Target, a NIPSNAP domain-containing protein from Paenibacillus solanacearum: MCIVFVEYKIGAEHREAYVSWMRGMQAAHPQMEWYEGTEQPGLFVEIWHGLRGEPYRAMQAARRGEEVRQPEWQGWDAMVPWVPGGKDKIHIWQFEKVK

Starting antibody Fv: VH: EVQLQESGPSLVKPSQTLSLTCSVTGDSVTSHMKSWIRKFPGNKLEYMGYIWKDGDIYYHPSLKSRISITRDTSKNQYYLQLNSVTTEDTATYYCASKLGLVWGAGTTVTVSS VL: DIVLTQSPATLSVTPGDSVSLSCRASQSVKYLLHWYQQKSHESPRLLIKYIAVRESGIPSRFSGSGSGTDFTLSINSVETEDFGMYFCQQSRSNPYTFGGGTKLEIK

Folding the sequences together gives this model.
């Protein structure tokens, strides 16, 4: 049982574009939960359930701007220009459930 | 800046083989997906096939028996070969990269006797 | 093959008008739907990728929306440089396919 945690800020001037885009991405990936900080507007968190192995590596590669063949992971680098500090400020960690 | 330029004949006779070259500058021919796309008279666009950076190739099923896409890393080029052409292959041929972000200028090929 | 049907085939407008161009897919392409512009004697130019993401350098008057099978390209306040052909394209399934295009022309 694992989750992948993704955290980043979205520039205020890009919020409308980001939200519109992410609604489409979330609809295509129902295993992902999407949150915004209640006291930090523009701070977003994604929680991916069960993302491991090759799908996890493909998602990481896509966020960093590498071309990925898998259709479900294409286009995730579209958010990079909206993140202050660029791709290095998209933080991605995988966690295993403690038993 | 990535640039793509097609070269090859503008006239090919029916039953012959159409051979086109795409020269790549500003990027490696192996750095991103490379494709051939054609536009028929009447504005219909068709992906003919694509070669992924790892060398895996996909061909449009209607062309699979007569199409070949190859690349040459030493020349930084990739190629289209279309065998047994007919007048229905008359089109403007484009090379393209980065999933359609970058296109060549296009080259018009007429198949006529 | 996934068939993309664009409507209308031709859209005649005056500069300053706002317009919407439709693309309908024969089966779901999820978010893998893209829009291109092609002007006379030019190569296609990617405008919008993944439904709604404008490519770098594309004016904000262009926007995309939709999901699954029904997609729209909107142009708010058309400018004279916008006239030409518009194509949608899907990358969900091999072979990648284009729509038949919409011609945007001056009224």
């Amino acid at each position: 049982m694992c989750i992948v945690f993704v955290e980043y800020k979205i520039g205020a001037e890009h919020r409308e574009a980001y939200v519109s885009w992410m609604r489409g991405m979330q609809a295509a990936h129902p295993q992902m939960e999407w949150y915004e900080g209640t006291e930090q507007p523009g701070l977003f968190v994604e929680i991916w359930h069960g993302l491991r192995g090759e799908p996890y590596r493909a998602m990481q590669a896509a966020r960093r701007g590498e071309e990925v063949r898998q259709p479900e992971w294409q286009g995730w680098d579209a958010m990079v220009p909206w993140v202050p500090g660029g791709k290095d400020k998209i933080h991605i960690w995988q966690f295993e459930k403690v038993k | 800046e990535v640039q793509l330029q097609e070269s090859g004949p503008s006239l090919v006779k029916p039953s012959q083989t159409l051979s086109l070259t795409c020269s790549v500058t500003g990027d490696s021919v192996t750095s991103h997906m490379k494709s051939w796309i054609r536009k028929f008279p009447g504005n219909k666009l068709e992906y003919m096939g694509y070669i992924w950076k790892d060398g895996d190739i996909y061909y449009h099923p209607s062309l699979k028996s007569r199409i070949s896409i190859t690349r040459d890393t030493s020349k930084n080029q990739y190629y289209l070969q279309l065998n047994s052409v007919t007048t229905e292959d008359t089109a403007t041929y484009y090379c393209a990269s980065k999933l359609g972000l970058v296109w060549g200028a296009g080259t018009t090929v007429t198949v006529s006797s | 093959d996934i068939v993309l049907t664009q409507s209308p085939a031709t859209l005649s407008v005056t500069p300053g008008d706002s317009v919407s161009l439709s693309c309908r897919a024969s089966q779901s392409v999820k978010y893998l739907l893209h829009w291109y512009q092609q002007k006379s004697h030019e190569s296609p130019r990617l405008l919008i990728k993944y439904i709604a993401v404008r490519e770098s350098g594309i004016p904000s008057r262009f926007s995309g929306s939709g999901s699954g099978t029904d997609f729209t390209l909107s142009i708010n306040s058309v400018e004279t440089e916008d006239f030409g052909m518009y194509f949608c394209q899907q990358s969900r399934s091999n072979p990648y396919t284009f729509g038949g295009g919409t011609k945007l022309e001056i009224k």

The site centres on a target loop running from E66 to G75, beside a helical surface that includes W21, M25, A28 and A78. In the starting design, the heavy chain (HC) meets the charged loop residues E67 and R69, while the light chain (LC) covers the stretch from P71 to G75 and the helices. Binder residues always carry HC or LC, and residues without a prefix are the target's. Numbering is sequential along each chain.

All structures and outcomes here are computed, and none has been checked by experiment. Each step makes a mutation in the parent, the best design so far, and is compared with it.

## Step 1: HC D54E

The HC D54E variant is predicted to keep about the affinity of the parent. HC D54, in CDR-H2, forms a salt bridge with R69. Glutamate carries the same charge on a longer side chain, but finds no stable partner on the target. This salt bridge therefore seems dispensable, perhaps because HC D56 also pairs with R69. The mutation is not carried forward.

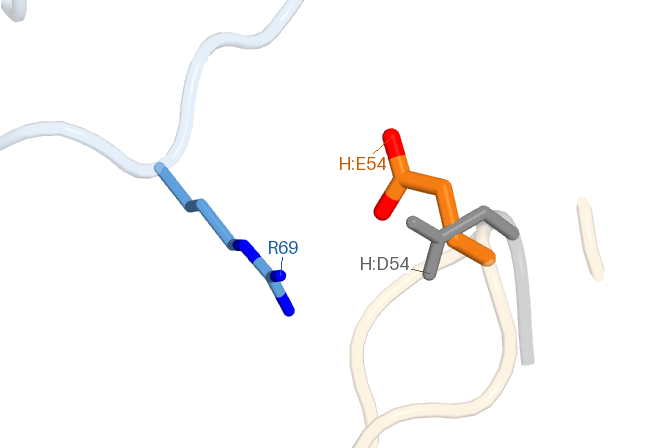
HC D54E beside R69, with the old side chain in gray, the new one in orange and the target in blue. Throughout, dashed lines are the polar contacts of just the one model drawn; some don't hold up in repeat predictions, and the text doesn't count them.

## Step 2: HC W52D

Introducing HC W52D is predicted to lower binding sharply. In the parent, this CDR-H2 tryptophan lies against R69, where a broad aromatic face suits the flat, charged end of an arginine. With aspartate, the model cannot place the antibody reliably, so there are no new contacts to interpret. An opposite charge might look like a good partner for R69, but it apparently cannot replace the ring. HC W52 stays.

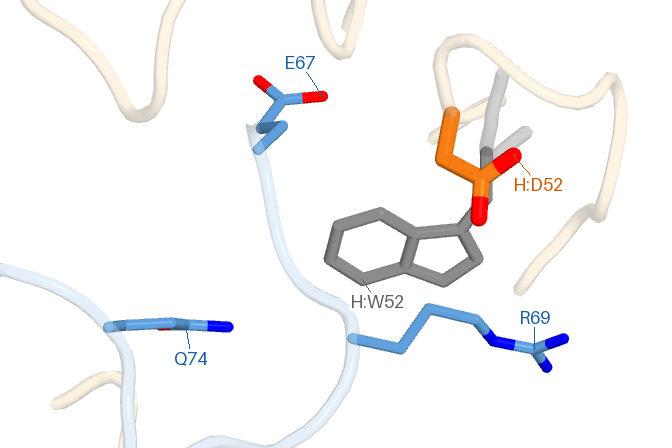
HC W52D, shown with target residues E67, R69 and Q74.

## Step 3: LC Y50E

The binder is changed by LC Y50E, and what follows is weaker predicted binding. The CDR-L2 tyrosine rests against Q74 and G75 and hydrogen bonds to the G75 backbone. Glutamate retains only the packing against G75. A hydrogen bond appears between LC Y96 and Q74, but it does not appear to make up for the loss of the tyrosine's wider coverage of the loop. The parent is unchanged.

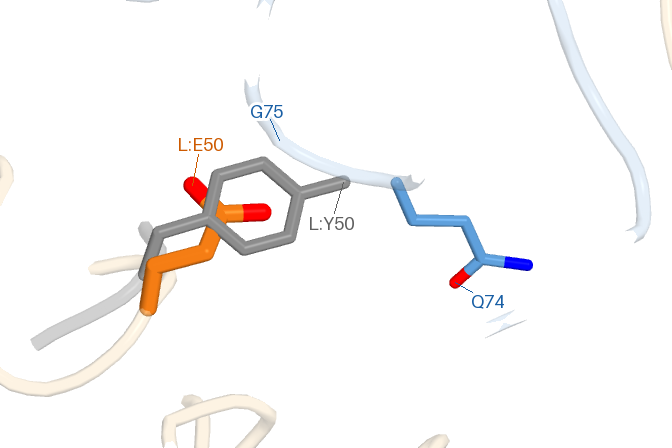
LC Y50E next to Q74 and G75 of the target.

## Step 4: LC Y31I

LC Y31I, within CDR-L1, disfavors binding in the model. The tyrosine spans both parts of the site, contacting M25 and A28 on the helix and hydrogen bonding to the loop backbone at P71, E72 and Q74. Isoleucine still meets the helix, at G24 and M25, but its side chain has no polar group to offer the loop. Losing that link is the likely cost, and the mutation is dropped.

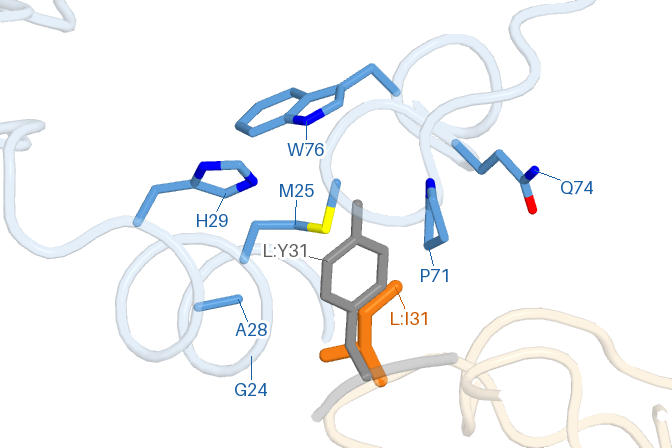
LC Y31I among target residues G24, M25, A28, H29, P71, Q74 and W76.

## Step 5: HC D54Y

With HC D54Y, predicted binding suffers. The salt bridge to R69 disappears, the tyrosine makes no lasting target contact, and HC D56 stops packing against R69. Glutamate gives up the same bridge in step 1 without a clear penalty, so that loss alone is a poor explanation. More plausibly, the bulky ring disturbs how neighbouring CDR-H2 residues fit around the arginine. HC D54 is retained.

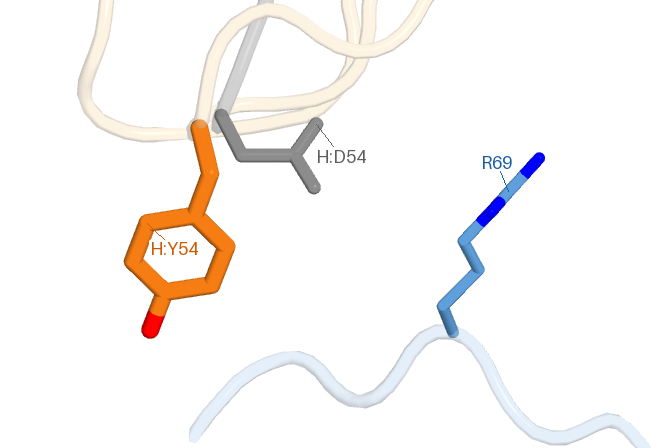
HC D54Y and the target's R69.

## Step 6: LC L32N

The LC L32N variant is predicted to gain affinity. Leucine at this CDR-L1 position simply sits against P71. Asparagine, similar in size, keeps that contact and adds hydrogen bonds to the P71 backbone and to Q74. Nearby, LC R92 comes to rest on P71, while LC Y50 loses its hydrogen bond to the G75 backbone.

An amide can both donate and accept hydrogen bonds, which probably suits the exposed polar groups of this loop better than a hydrocarbon does. The variant becomes the parent.

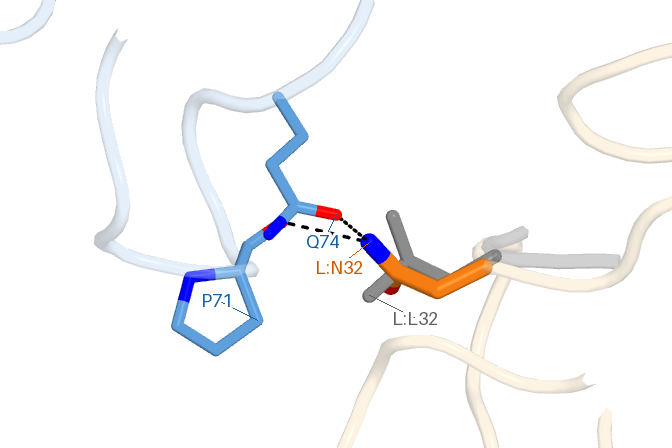
LC L32N with target residues P71 and Q74.

## Step 7: HC W52A

Introducing HC W52A is expected to lower binding by a large margin. In the current parent, the tryptophan contacts both E67 and R69, whereas alanine touches only R69. The effect spreads across the interface: HC H32 loses its packing against E67, and LC N32 and LC S91 lose their hydrogen bonds to Q74. Together with step 2, this suggests that the large ring helps seat the whole loop, a job neither small replacement can do. The mutation is discarded.

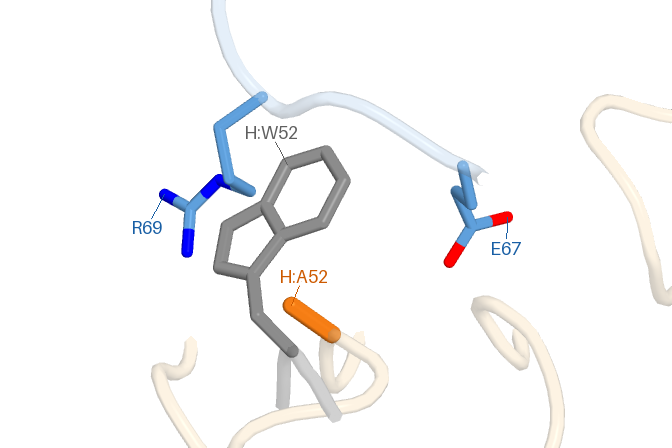
HC W52A beside E67 and R69 of the target.

## Step 8: LC Y31W

The binder takes LC Y31W, and its modelled binding is impaired. Tryptophan keeps the contacts with M25 and A28 and adds packing against H29 and E72. It still hydrogen bonds to the Q74 backbone, but the backbone bonds to P71 and E72 are gone, as is the packing against Q74. LC N32 also stops packing against P71.

As with isoleucine, hydrophobic contact seems a poor substitute for a tyrosine hydroxyl placed within the loop. LC Y31 stays.

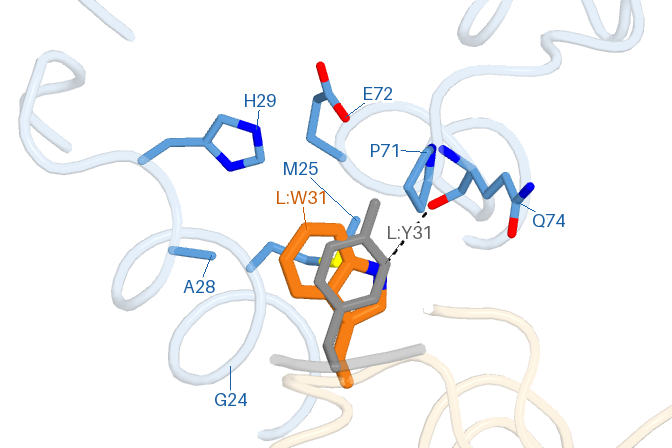
LC Y31W among target residues G24, M25, A28, H29, P71, E72 and Q74.

## Step 9: LC R92S

LC R92S, in CDR-L3, has a roughly neutral influence on predicted binding. Arginine leans on P71, which the shorter serine only grazes. The hydrogen bonds from LC N32 and LC S91 to Q74 also drop out. The arginine contact thus looks minor, and the benefit of LC N32 may not depend on its bond to Q74. The parent remains as it is.

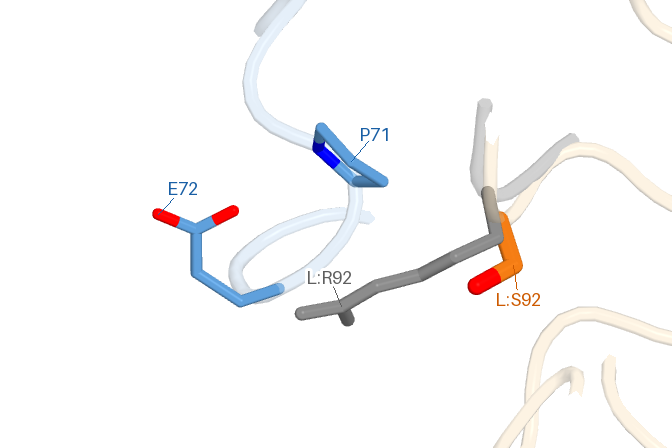
LC R92S near target residues P71 and E72.

## Step 10: HC D56Q

With HC D56Q, computed binding is essentially unaffected. The CDR-H2 aspartate both packs against R69 and forms a salt bridge with it. Glutamine preserves the packing without the charge, and the bond from LC N32 to Q74 is lost as well. Surface salt bridges often contribute little because water solvates the separated charges well, which may be the case here. The mutation is not adopted.

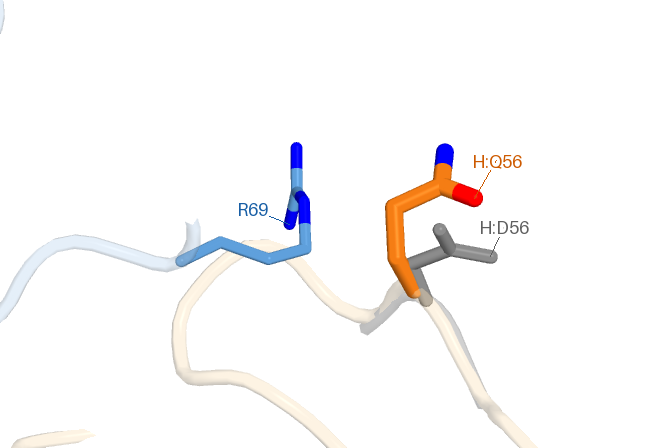
HC D56Q alongside the target's R69.

## Step 11: HC L99E

The HC L99E variant is expected to bind about as well as the parent. This CDR-H3 leucine only brushes Q74, while glutamate brings a negative charge close to the negative E67. HC H32 loses its contact with E67, and LC N32 and LC S91 no longer hydrogen bond to Q74. These changes look unfavorable, so the contacts do not explain the neutral result. HC L99 is kept.

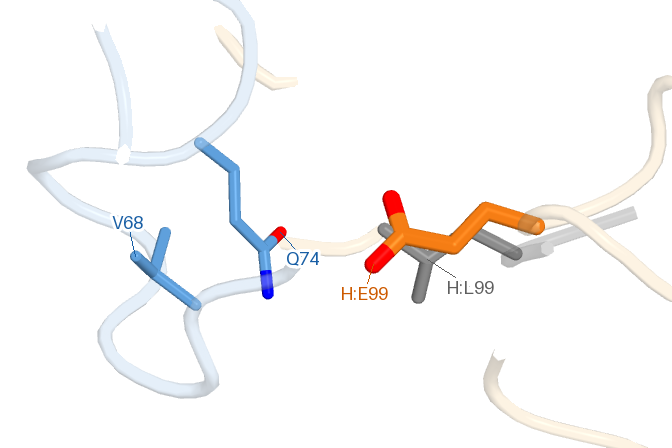
HC L99E, shown with target residues V68 and Q74.

## Step 12: HC H32Y

Introducing HC H32Y leaves predicted binding about where it is. Histidine at this CDR-H1 position lies against E67, and tyrosine does the same, with no contacts changing elsewhere. Either ring appears to supply enough surface, and the added hydroxyl finds no hydrogen-bond partner on the target. The parent keeps its histidine.

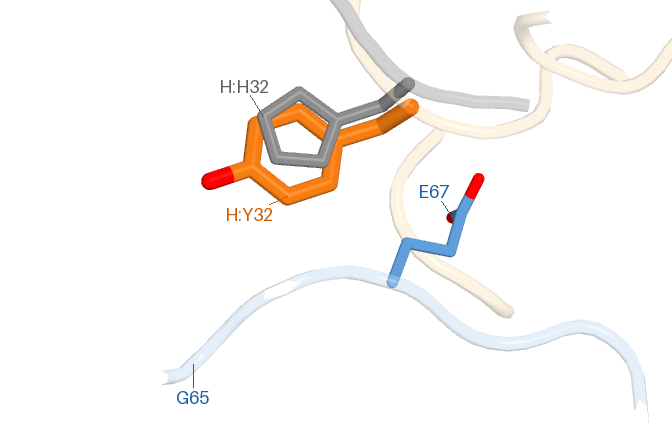
HC H32Y next to G65 and E67 of the target.

## Step 13: HC M33A

The binder is changed by HC M33A, with no net effect on modelled binding. This CDR-H1 residue hydrogen bonds to E67 through its backbone, and alanine preserves the bond, which is probably why shortening the side chain is tolerated. Elsewhere, LC K30 gains contact with A28 and LC Y31 with E72, while LC N32 and LC S91 lose their bonds to Q74. The mutation is set aside.

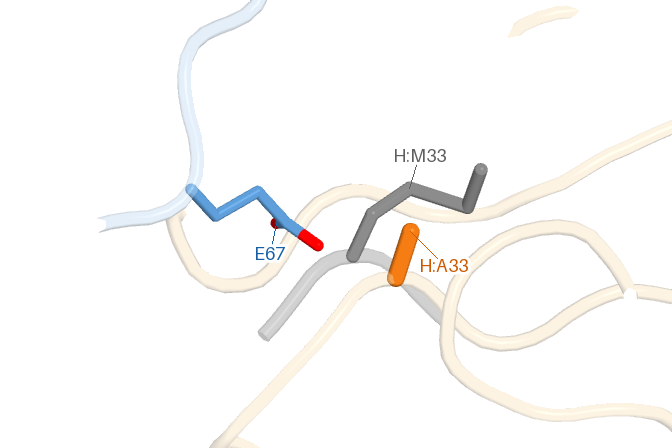
HC M33A and the target's E67.

## Step 14: HC K98N

HC K98N, within CDR-H3, is predicted to be about neutral for binding. Despite their opposite charges, the lysine makes only glancing contact with E67, and asparagine has no consistent target contact. HC K53 gains a backbone hydrogen bond to E67 and LC Y31 gains packing against E72, while HC H32 loses its packing against E67. The lysine seems to have little to lose, and the other shifts may offset one another. The parent stands.

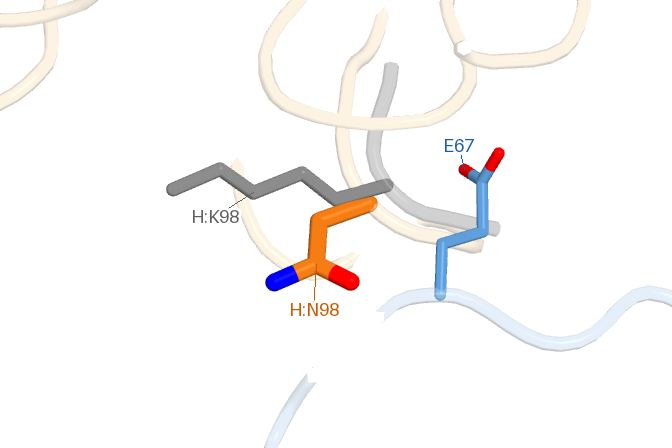
HC K98N, shown with target residue E67.

## Step 15: HC D56K

In the case of HC D56K, predicted binding is largely unaffected. Lysine still packs against R69, but the salt bridge gives way to neighbouring positive charges, and LC N32 loses its bond to Q74. Aspartate, glutamine and lysine all perform similarly here, so charge appears to matter little at this position. A flexible lysine may be able to turn its tip toward solvent. The mutation is not carried forward.

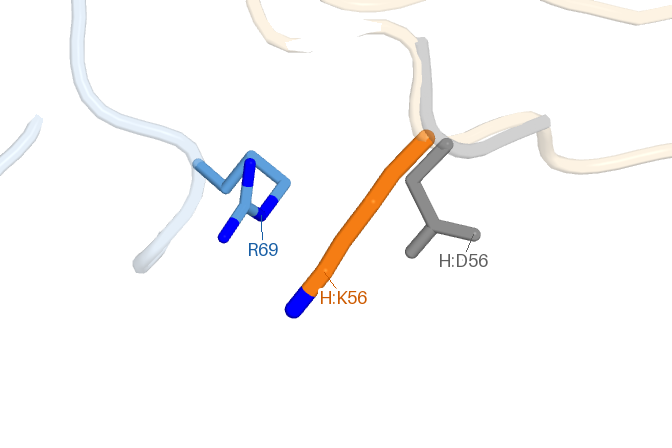
HC D56K beside R69 of the target.

## Step 16: LC A52V

The LC A52V variant is predicted to gain affinity over the parent. Alanine at this CDR-L2 position has no persistent contact with the target. Valine reaches W21, which its neighbour LC V53 also touches, and LC K30 picks up contact with A28. The branched side chain probably helps by extending a hydrophobic patch over the tryptophan ring, with no existing contact given up. The mutation is kept.

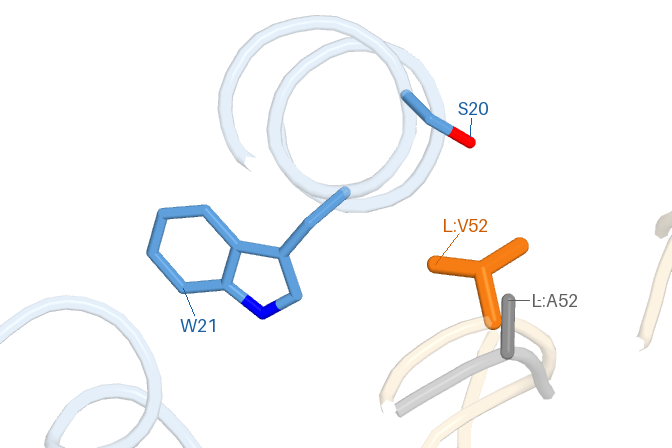
LC A52V with target residues S20 and W21.

## Final design

The best design carries LC L32N and LC A52V. Its predicted binding is far better than that of the starting design, and its interface is modelled with confidence.

Final antibody Fv: VH: EVQLQESGPSLVKPSQTLSLTCSVTGDSVTSHMKSWIRKFPGNKLEYMGYIWKDGDIYYHPSLKSRISITRDTSKNQYYLQLNSVTTEDTATYYCASKLGLVWGAGTTVTVSS VL: DIVLTQSPATLSVTPGDSVSLSCRASQSVKYNLHWYQQKSHESPRLLIKYIVVRESGIPSRFSGSGSGTDFTLSINSVETEDFGMYFCQQSRSNPYTFGGGTKLEIK

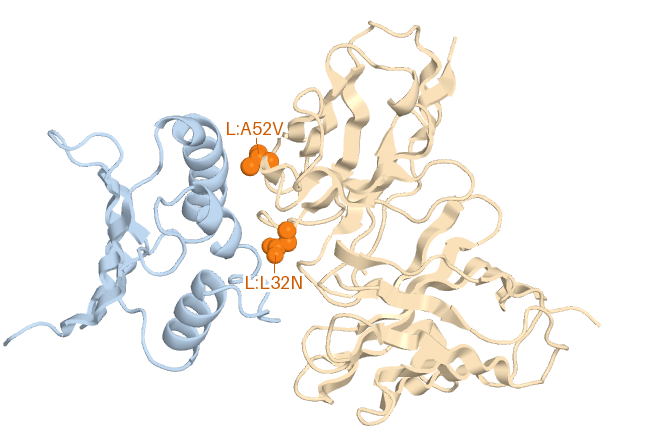
The whole final complex, with the target in pale blue, the binder in pale orange and the side chains changed by LC L32N and LC A52V as orange spheres.

## What the target wants from a binder

The predictions favor an interface carried by specific aromatic residues. HC 52 prefers tryptophan against R69, and small replacements there cause the largest predicted losses. LC 31 prefers tyrosine, which contacts the helix at M25 and A28 while hydrogen bonding to the loop backbone. LC 50 does better with tyrosine than with glutamate over Q74 and G75.

Around these anchors, the predictions favor modest side chains matched to the local surface: asparagine at LC 32 for the polar groups around P71, and valine at LC 52 for the hydrophobic face of W21.

Charge matching earns little in these models, since the salt bridge from either HC 54 or HC 56 to R69 can be given up singly. The substitutions tried at HC 32, HC 33, HC 98, HC 99 and LC 92 are tolerated but bring no gain. The changes to avoid are shrinking HC W52, exchanging LC Y31 for isoleucine or even tryptophan, replacing LC Y50 with glutamate, and putting a bulky ring such as tyrosine at HC 54.